Interviewer: The target is an MPN domain-containing protein from Pseudomonadota.

Its sequence is: MDVCRAIGLDKVRRGSDMDESVNGHRRRLRQRFCERGFDGFHDYEVMELLLTYAIPRVDVKPIAKRLLDRFGTLAGVFDANITELSQLQGVGEKAAVFLTLIRQVEVRYLASELPGKNVYDRPEKVKAHLRMVVQGRGMECFGAVFTDQQHRHLATQIMFEGTVDRTAVYPRNLMKRALELDAKGLILFHNHPGGTPYASAEDIELTRRMADACAALEIKILDHFLVAGTEVLSFKENGWY

The starting minibinder is: SEAEELFDLLPRYVGDRRLSAEDLFRFVLGVFGAEFEAMSDEELEEEVERMRRELARRGHDTSALVAEARRRARAR

Computed backbone of the complex, before any changes:
């Protein structure tokens, strides 16, 4: 303060146009990103830059900080549903939709390299692909990723939706499709639309039964994934089969 | 029937390989075991005999398959 007064550099300055001040800050955020990406950004600054594309003409910094305070991390914000996001002050429907689409774009990007690729080389892309396949479905779905002898992706298909007779219908549909595709490996999957992050004993036993049937034809069950909300749980890693 | 559809696909899939009686049993039980458990004794007998005839027509020895499938169904 005394230095500024002593050399006369303290201008009495009152911005009469808040839009100009906000626009200047937005330009500086964009310029920093263009120069080095997110190097040197705090997480709230990352969120600020994103929000400038969804919320025009206002200072988004308080909104960015509220989102991180509420959801803990950037990942927490992107994993939140539209209803949860819209409850925050300053986050309307358009901004909530924008934030949810960030995760959706990531899922599509990771899944876009799956066709014809070895499923073991890209485990996170397989998980992202499965989240996309079951996205928006309100019922339990049971399906499989079919692979060739080198574990390259041949197809992904939902074999059964709902709960009636799944222990009879899913095995028949699965094996019919595997034989049609000349598949040598399978990754089984199903979802819990309510987000329950654990498999039933019935599903574990179904997986074991299918592994035995497949082994008779030299078809390998590579894993079984449960998609529960944003989580993708491996049966193999949990020792369930 | 649904079993006929699968049995139509097996020859193309296995090619020149032959399934052992044990491998054929494991496949059939794995795919159809739940349906076998839900059938009445009369329905089960009819379906097992129909499957036997179709597999035999395709060159598979089915006698052990039928006997083992019935033993496992009774043990449930």
């Amino acid at each position: 303060m005394d230095v500024c007064r002593a050399i006369g550099l303290d201008k009495v300055r009152r911005g009469s146009d808040m839009d100009e001040s906000v626009n200047g800050h937005r330009r500086r955020l964009r310029q920093r990103f263009c120069e080095r990406g997110f190097d040197g950004f705090h997480d709230y600054e990352v969120m600020e830059l994103l929000l400038t594309y969804a919320i025009p003409r206002v200072d988004v910094k308080p909104i960015a900080k509220r989102l991180l305070d509420r959801f803990g991390t950037l990942a927490g914000v992107f994993d939140a549903n539209i209803t949860e996001l819209s409850q925050l002050q300053g986050v309307g429907e358009k901004a909530a939709v924008f934030l949810t689409l960030i995760r959706q774009v990531e899922v599509r990007y990771l899944a876009s390299e799956l066709p014809g690729k070895n499923v073991y080389d890209r485990p996170e892309k397989v998980k992202a692909h499965l989240r996309m396949v079951v996205q928006g479905r309100g019922m339990e779905c049971f399906g499989a990723v079919f692979t060739d002898q080198q574990h390259r992706h041949l197809a992904t298909q939902i074999m059964f939706e709902g709960t009636v007779d799944r222990t009879a219908v899913y095995p028949r549909n699965l094996m019919k499709r595997a034989l049609e595709l000349d598949a040598k490996g399978l990754i089984l999957f199903h979802n819990h639309p309510g987000g329950t992050p654990y498999a039933s004993a019935e599903d574990i036993e179904l997986t074991r039964r299918m592994a035995d049937a497949c082994a008779a034809l030299e078809i390998k069950i590579l894993d079984h994934f449960l998609v529960a909300g944003t989580e993708v749980l491996s049966f193999k890693e949990n020792g369930w089969y | 029937s649904e079993a006929e559809e699968l049995f139509d696909l097996l020859p193309r899939y296995v090619g020149d390989r032959r399934l052992s009686a044990e491998d054929l049993f494991r496949f059939v039980l794995g795919v159809f075991g739940a349906e076998f458990e839900a059938m009445s004794d009369e329905e089960l007998e009819e379906e097992v005999e129909r499957m036997r005839r179709e597999l035999a027509r395709r060159g598979h020895d089915t006698s052990a398959l039928v006997a083992e499938a019935r033993r496992r169904a009774r043990a449930r």

Designer: All structures here are modelled, and all binding effects are predicted from those models rather than measured.

Interviewer: What happens when binder Arg26, in helix 2, changes to Leu?

Designer: That is predicted to weaken binding, so the starting design remains the baseline. Arg26 only brushes target Asp212, Ala213, Ala215 and Ala216, and Leu grazes all but Ala215. Losing a positive charge near Asp212 may be the cost.

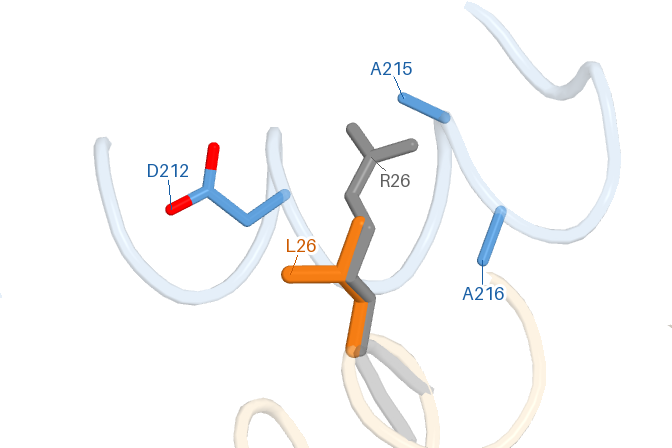
Arg26 to Leu near target Asp212, Ala215 and Ala216, with the old side chain gray, the new orange and target residues blue. Dashes in these pictures mark polar contacts in a single prediction; the description keeps to bonds found in a majority of the models.

Interviewer: And binder Leu9 to Glu, in helix 1?

Designer: It is predicted to be very damaging. Leu9 rests against target Lys176, Leu179 and Glu180, whereas the variant has no reliable bound arrangement. A carboxylate probably suits neither nonpolar Leu179 nor acidic Glu180.

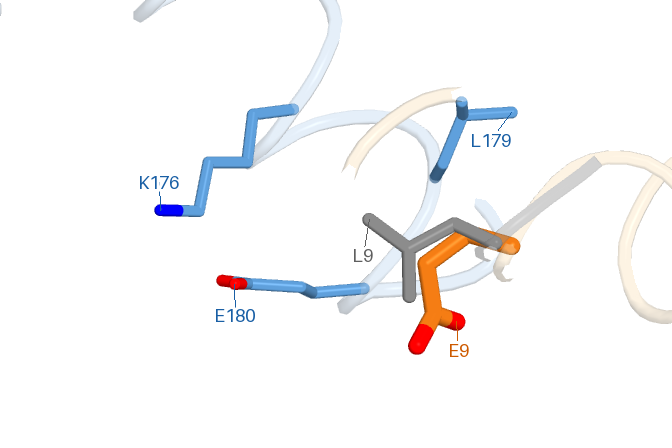
Leu9 to Glu, with target Lys176, Leu179 and Glu180.

Interviewer: What about binder Phe27 to Tyr, in helix 2?

Designer: The predicted effect is strongly negative. Phe27 lies against target Met175 and Leu217, and with Tyr the binder's placement becomes uncertain. This hydrophobic patch may offer the added hydroxyl neither room nor a partner.

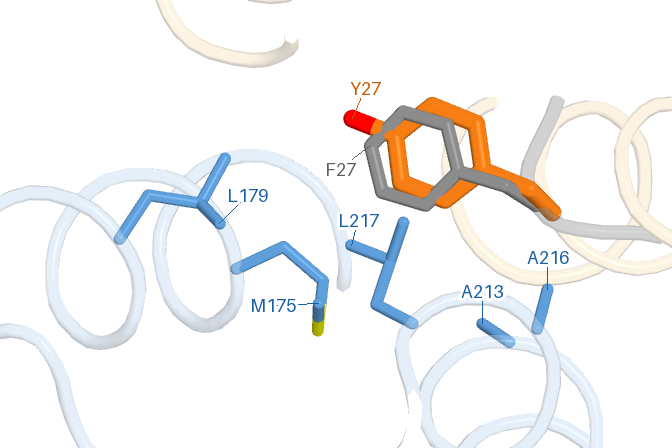
Phe27 to Tyr among target Met175, Leu179, Ala213, Ala216 and Leu217.

Interviewer: How does binder Asp23 to Leu fare, in the same helix?

Designer: It is a much poorer predicted binder. Asp23 sits against target Ala216, and the variant finds no convincing fit. That contact doesn't explain the loss, since Leu would ordinarily suit an alanine neighbour.

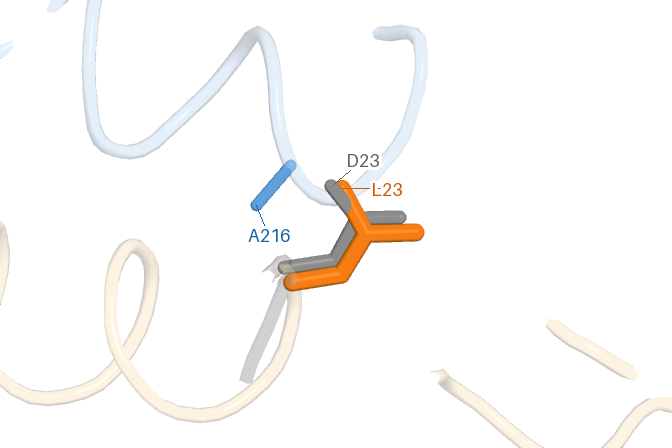
Asp23 to Leu beside target Ala216.

Interviewer: Suppose binder Leu9 changes to Met?

Designer: That is predicted to be harmful, though less so than Glu. Met keeps the contacts with target Lys176, Leu179 and Glu180. Hydrophobic character seems to preserve the arrangement, while branched, less flexible Leu may fit it better.

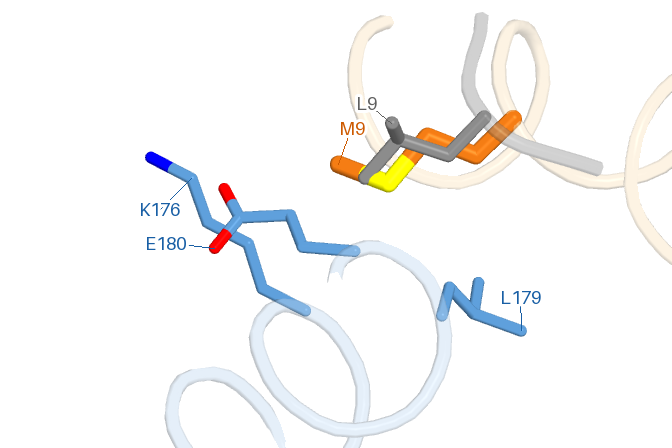
Leu9 to Met, with target Lys176, Leu179 and Glu180.

Interviewer: What does binder Gly30 to Tyr do, in helix 2?

Designer: It is predicted to weaken binding greatly. The Gly30 backbone hydrogen-bonds to target Arg209, but the variant cannot be placed with confidence. Such a close approach probably leaves no space for a ring.

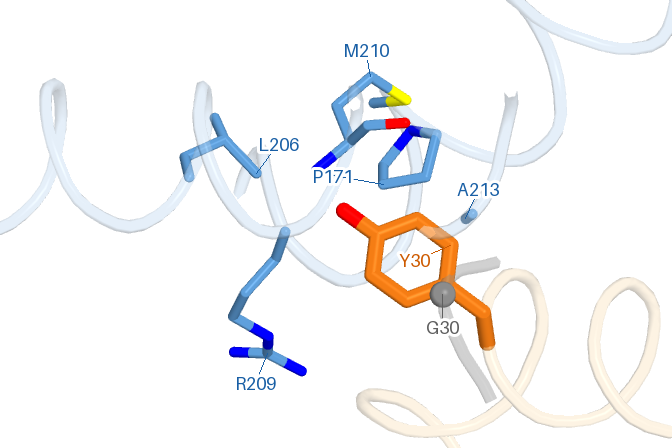
Gly30 to Tyr among target Pro171, Leu206, Arg209, Met210 and Ala213.

Interviewer: And next door, binder Leu29 to Glu?

Designer: It is predicted to be tolerated, with no clear gain, so the baseline stays. Both side chains merely skim target Arg209. Elsewhere, binder Tyr13 gains contact with target Lys184 and binder Arg17 is no longer near that lysine, to little apparent effect.

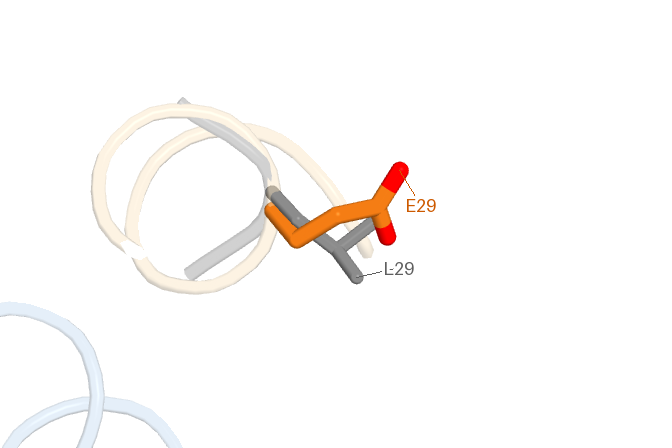
Leu29 to Glu, with no target residue close enough to draw.

Interviewer: What comes of binder Phe32 to Asp, also in helix 2?

Designer: It is predicted to be very harmful. Phe32 leans on target Arg172, and with Asp no dependable complex emerges. An aromatic face can lie along arginine's chain and charged group, which a short carboxylate apparently cannot make up for.

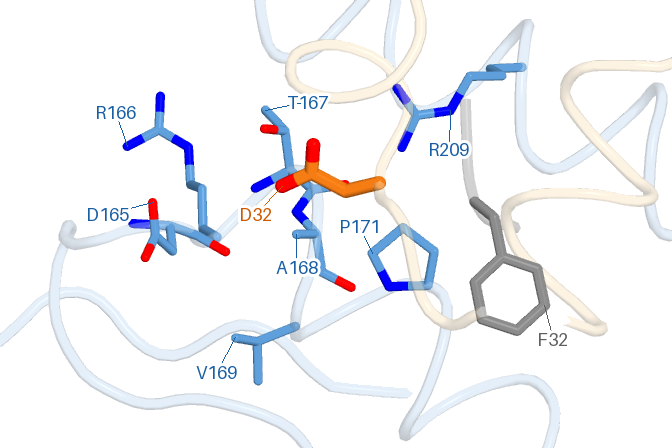
Phe32 to Asp laid onto the earlier design's pose, with target residues including Thr167, Ala168 and Pro171.

Interviewer: In helix 1, what about binder Leu6 to Glu?

Designer: The predicted effect is sharply negative. Leu6 nestles against target Met175 and Lys176, while the variant's position is unresolved. Burying a charge beside methionine likely costs more than any attraction to lysine repays.

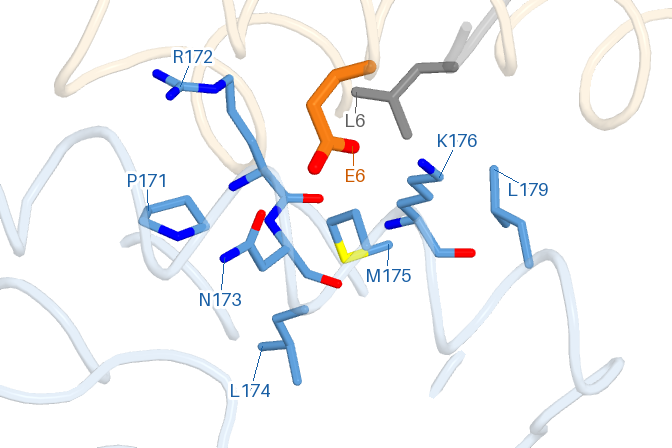
Leu6 to Glu laid onto the earlier design's pose, with target residues including Arg172, Met175 and Lys176.

Interviewer: How does the trial of binder Tyr13 to Leu, in a loop, turn out?

Designer: It gives a far poorer predicted binder. Tyr13 contacts target Leu179, Asp182 and Ile219 and hydrogen-bonds to the Ala183 backbone. The variant has no trustworthy placement, perhaps because Leu lacks both the reach and the hydroxyl.

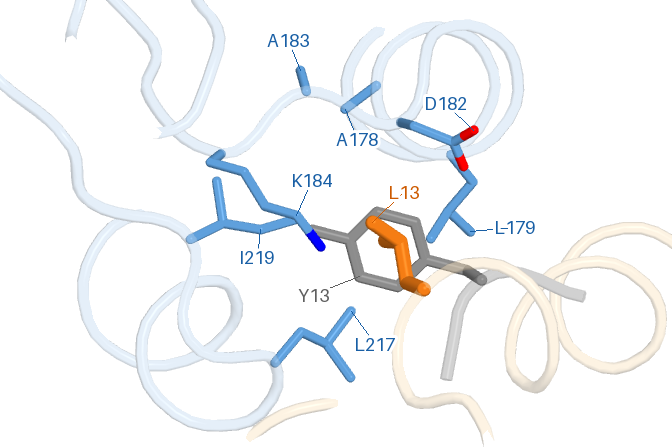
Tyr13 to Leu, with target residues including Leu179, Asp182, Ala183 and Ile219.

Interviewer: And binder Phe32 to Glu?

Designer: That is predicted to be severely damaging, with the binding mode left unclear. Glu reaches farther than Asp, yet a longer acid seems no substitute for the ring against target Arg172.

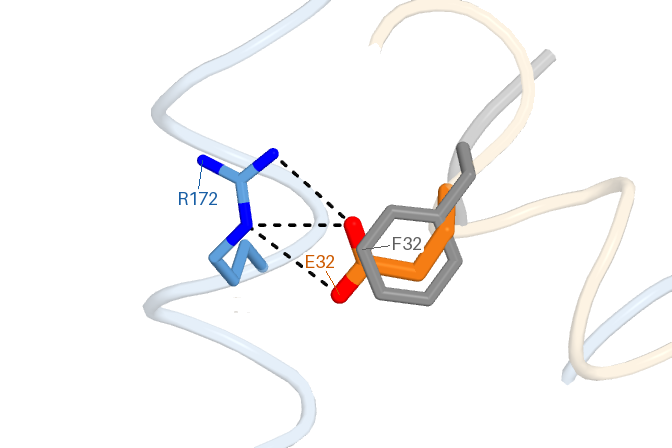
Phe32 to Glu beside target Arg172.

Interviewer: What about binder Phe32 to Gln?

Designer: It too is predicted to weaken binding greatly, and no credible fit against target Arg172 appears. Gln is neutral, so the problem shared by these substitutions is probably the missing ring rather than added charge.

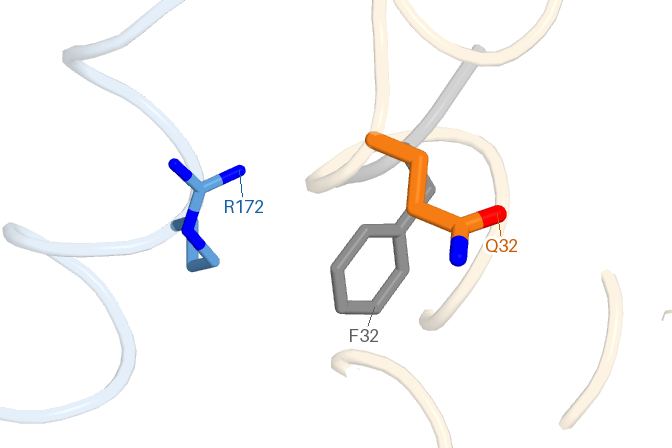
Phe32 to Gln beside target Arg172.

Interviewer: How does binder Leu6 to Tyr fare?

Designer: It is a much poorer predicted binder. Tyr keeps the contacts with target Met175 and Lys176, presses against Arg172 and hydrogen-bonds to its backbone. Binder Tyr13 also gains contact with target Leu217. These additions don't explain the outcome, though alongside the Glu result it suggests that position 6 prefers a moderately sized nonpolar side chain.

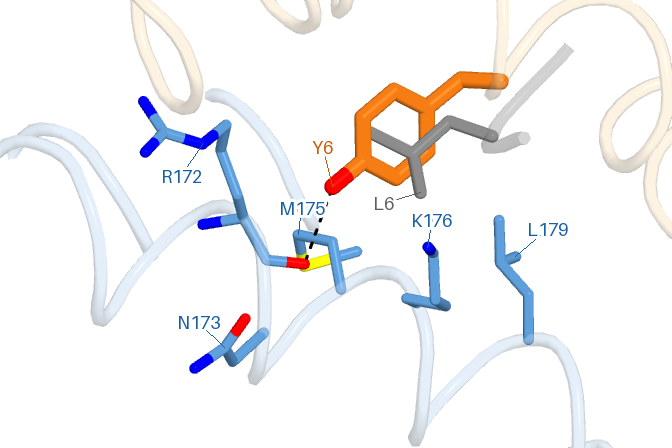
Leu6 to Tyr among target Arg172, Asn173, Met175, Lys176 and Leu179.

Interviewer: What does binder Arg17 to Glu do, in the loop?

Designer: It is predicted to be highly damaging. Arg17 forms a salt bridge with target Glu218, despite lying near positive Lys184. The variant docks with no certainty, plausibly because reversing the charge turns that bridge into repulsion.

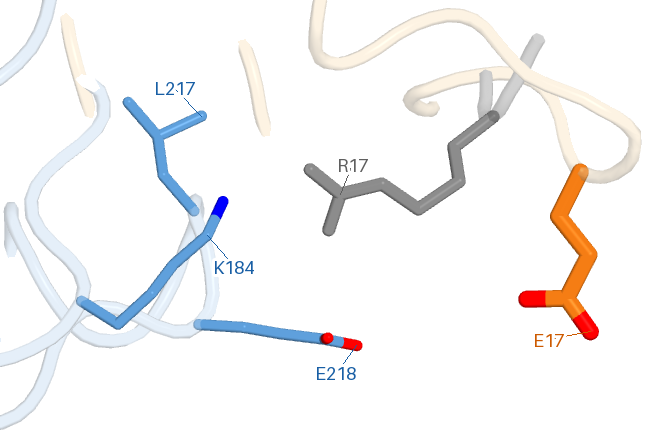
Arg17 to Glu, with target Lys184, Leu217 and Glu218.

Interviewer: And binder Leu29 to Tyr?

Designer: It is predicted to strengthen binding greatly, and this variant becomes the baseline. Leu29 grazes target Arg209, while Tyr makes no lasting target contact, so the contacts don't explain the gain. Binder Arg17 no longer sits near target Lys184, but that also happens in unimproved variants. Tyr might instead steady the binder's own fold.

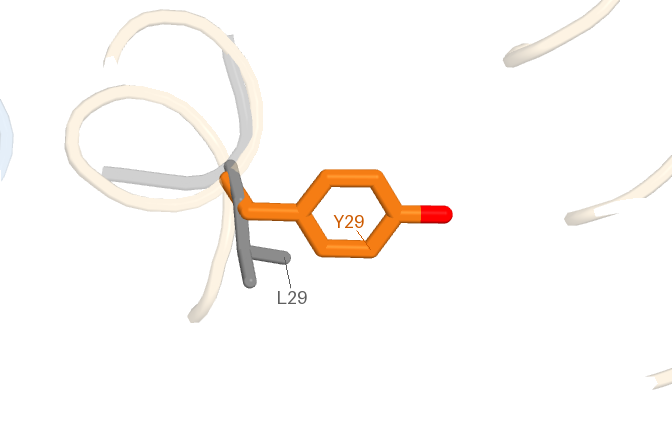
Leu29 to Tyr, with no target residue close enough to draw.

Interviewer: With Tyr29 in place, what about binder Ala64 to Ile, in helix 4?

Designer: That is predicted to be advantageous, and it is kept. Neither side chain has a steady target contact. Elsewhere, binder Phe27 gains contact with target Ala213, while binder Ala34 loses target Thr167. The larger hydrophobic side chain may adjust internal packing and so how helix 2 meets the target.

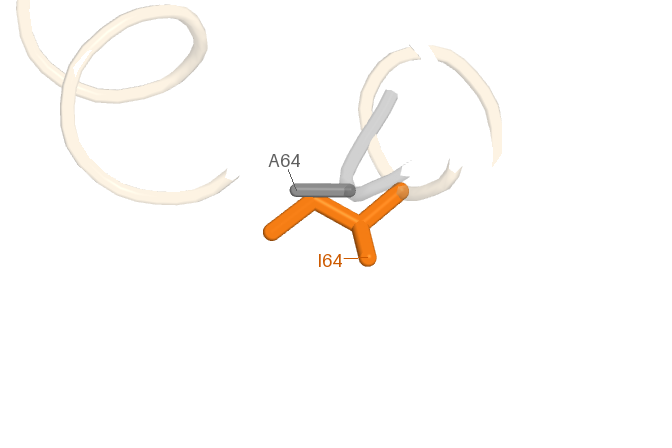
Ala64 to Ile, with no target residue close enough to draw.

Interviewer: Which design ranks highest overall?

Designer: The one carrying Leu29 to Tyr and Ala64 to Ile, a far better predicted binder than the start.

Its sequence is: SEAEELFDLLPRYVGDRRLSAEDLFRFVYGVFGAEFEAMSDEELEEEVERMRRELARRGHDTSILVAEARRRARAR

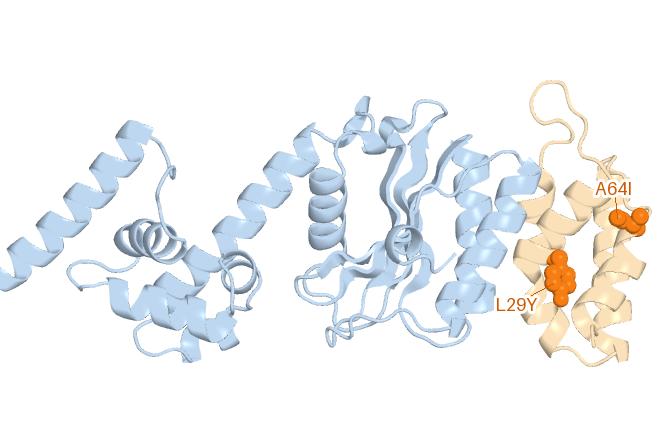
The whole final complex, with the target pale blue, the binder pale orange, and binder Tyr29 and Ile64 as orange spheres.

Interviewer: So what does this target want from a binder?

Designer: The predictions favor well-fitted nonpolar side chains over target Met175, Leu179 and Leu217: Leu at binder positions 6 and 9, and Phe at 27. They also favor binder Phe32 against target Arg172.

Complementary charges surround these contacts. Binder Arg17 pairs with target Glu218. In the final model, binder Glu2 and Glu35 also pair with target Arg172, binder Glu5 with target Lys176, and binder Glu37 with target Arg209, though no trial tests those glutamates.

On the binder, Tyr13, Asp23 and Gly30 each outrank the one alternative tried, although Tyr13 and Gly30 are not among the final model's steady contacts. Tyr29 and Ile64 appear to help indirectly.

The predictions argue against acids at binder positions 6, 9 and 17, polar replacements for Phe32, and Tyr at 6, 27 or 30. Even a substitution that keeps or adds contacts can give a poorer predicted binder.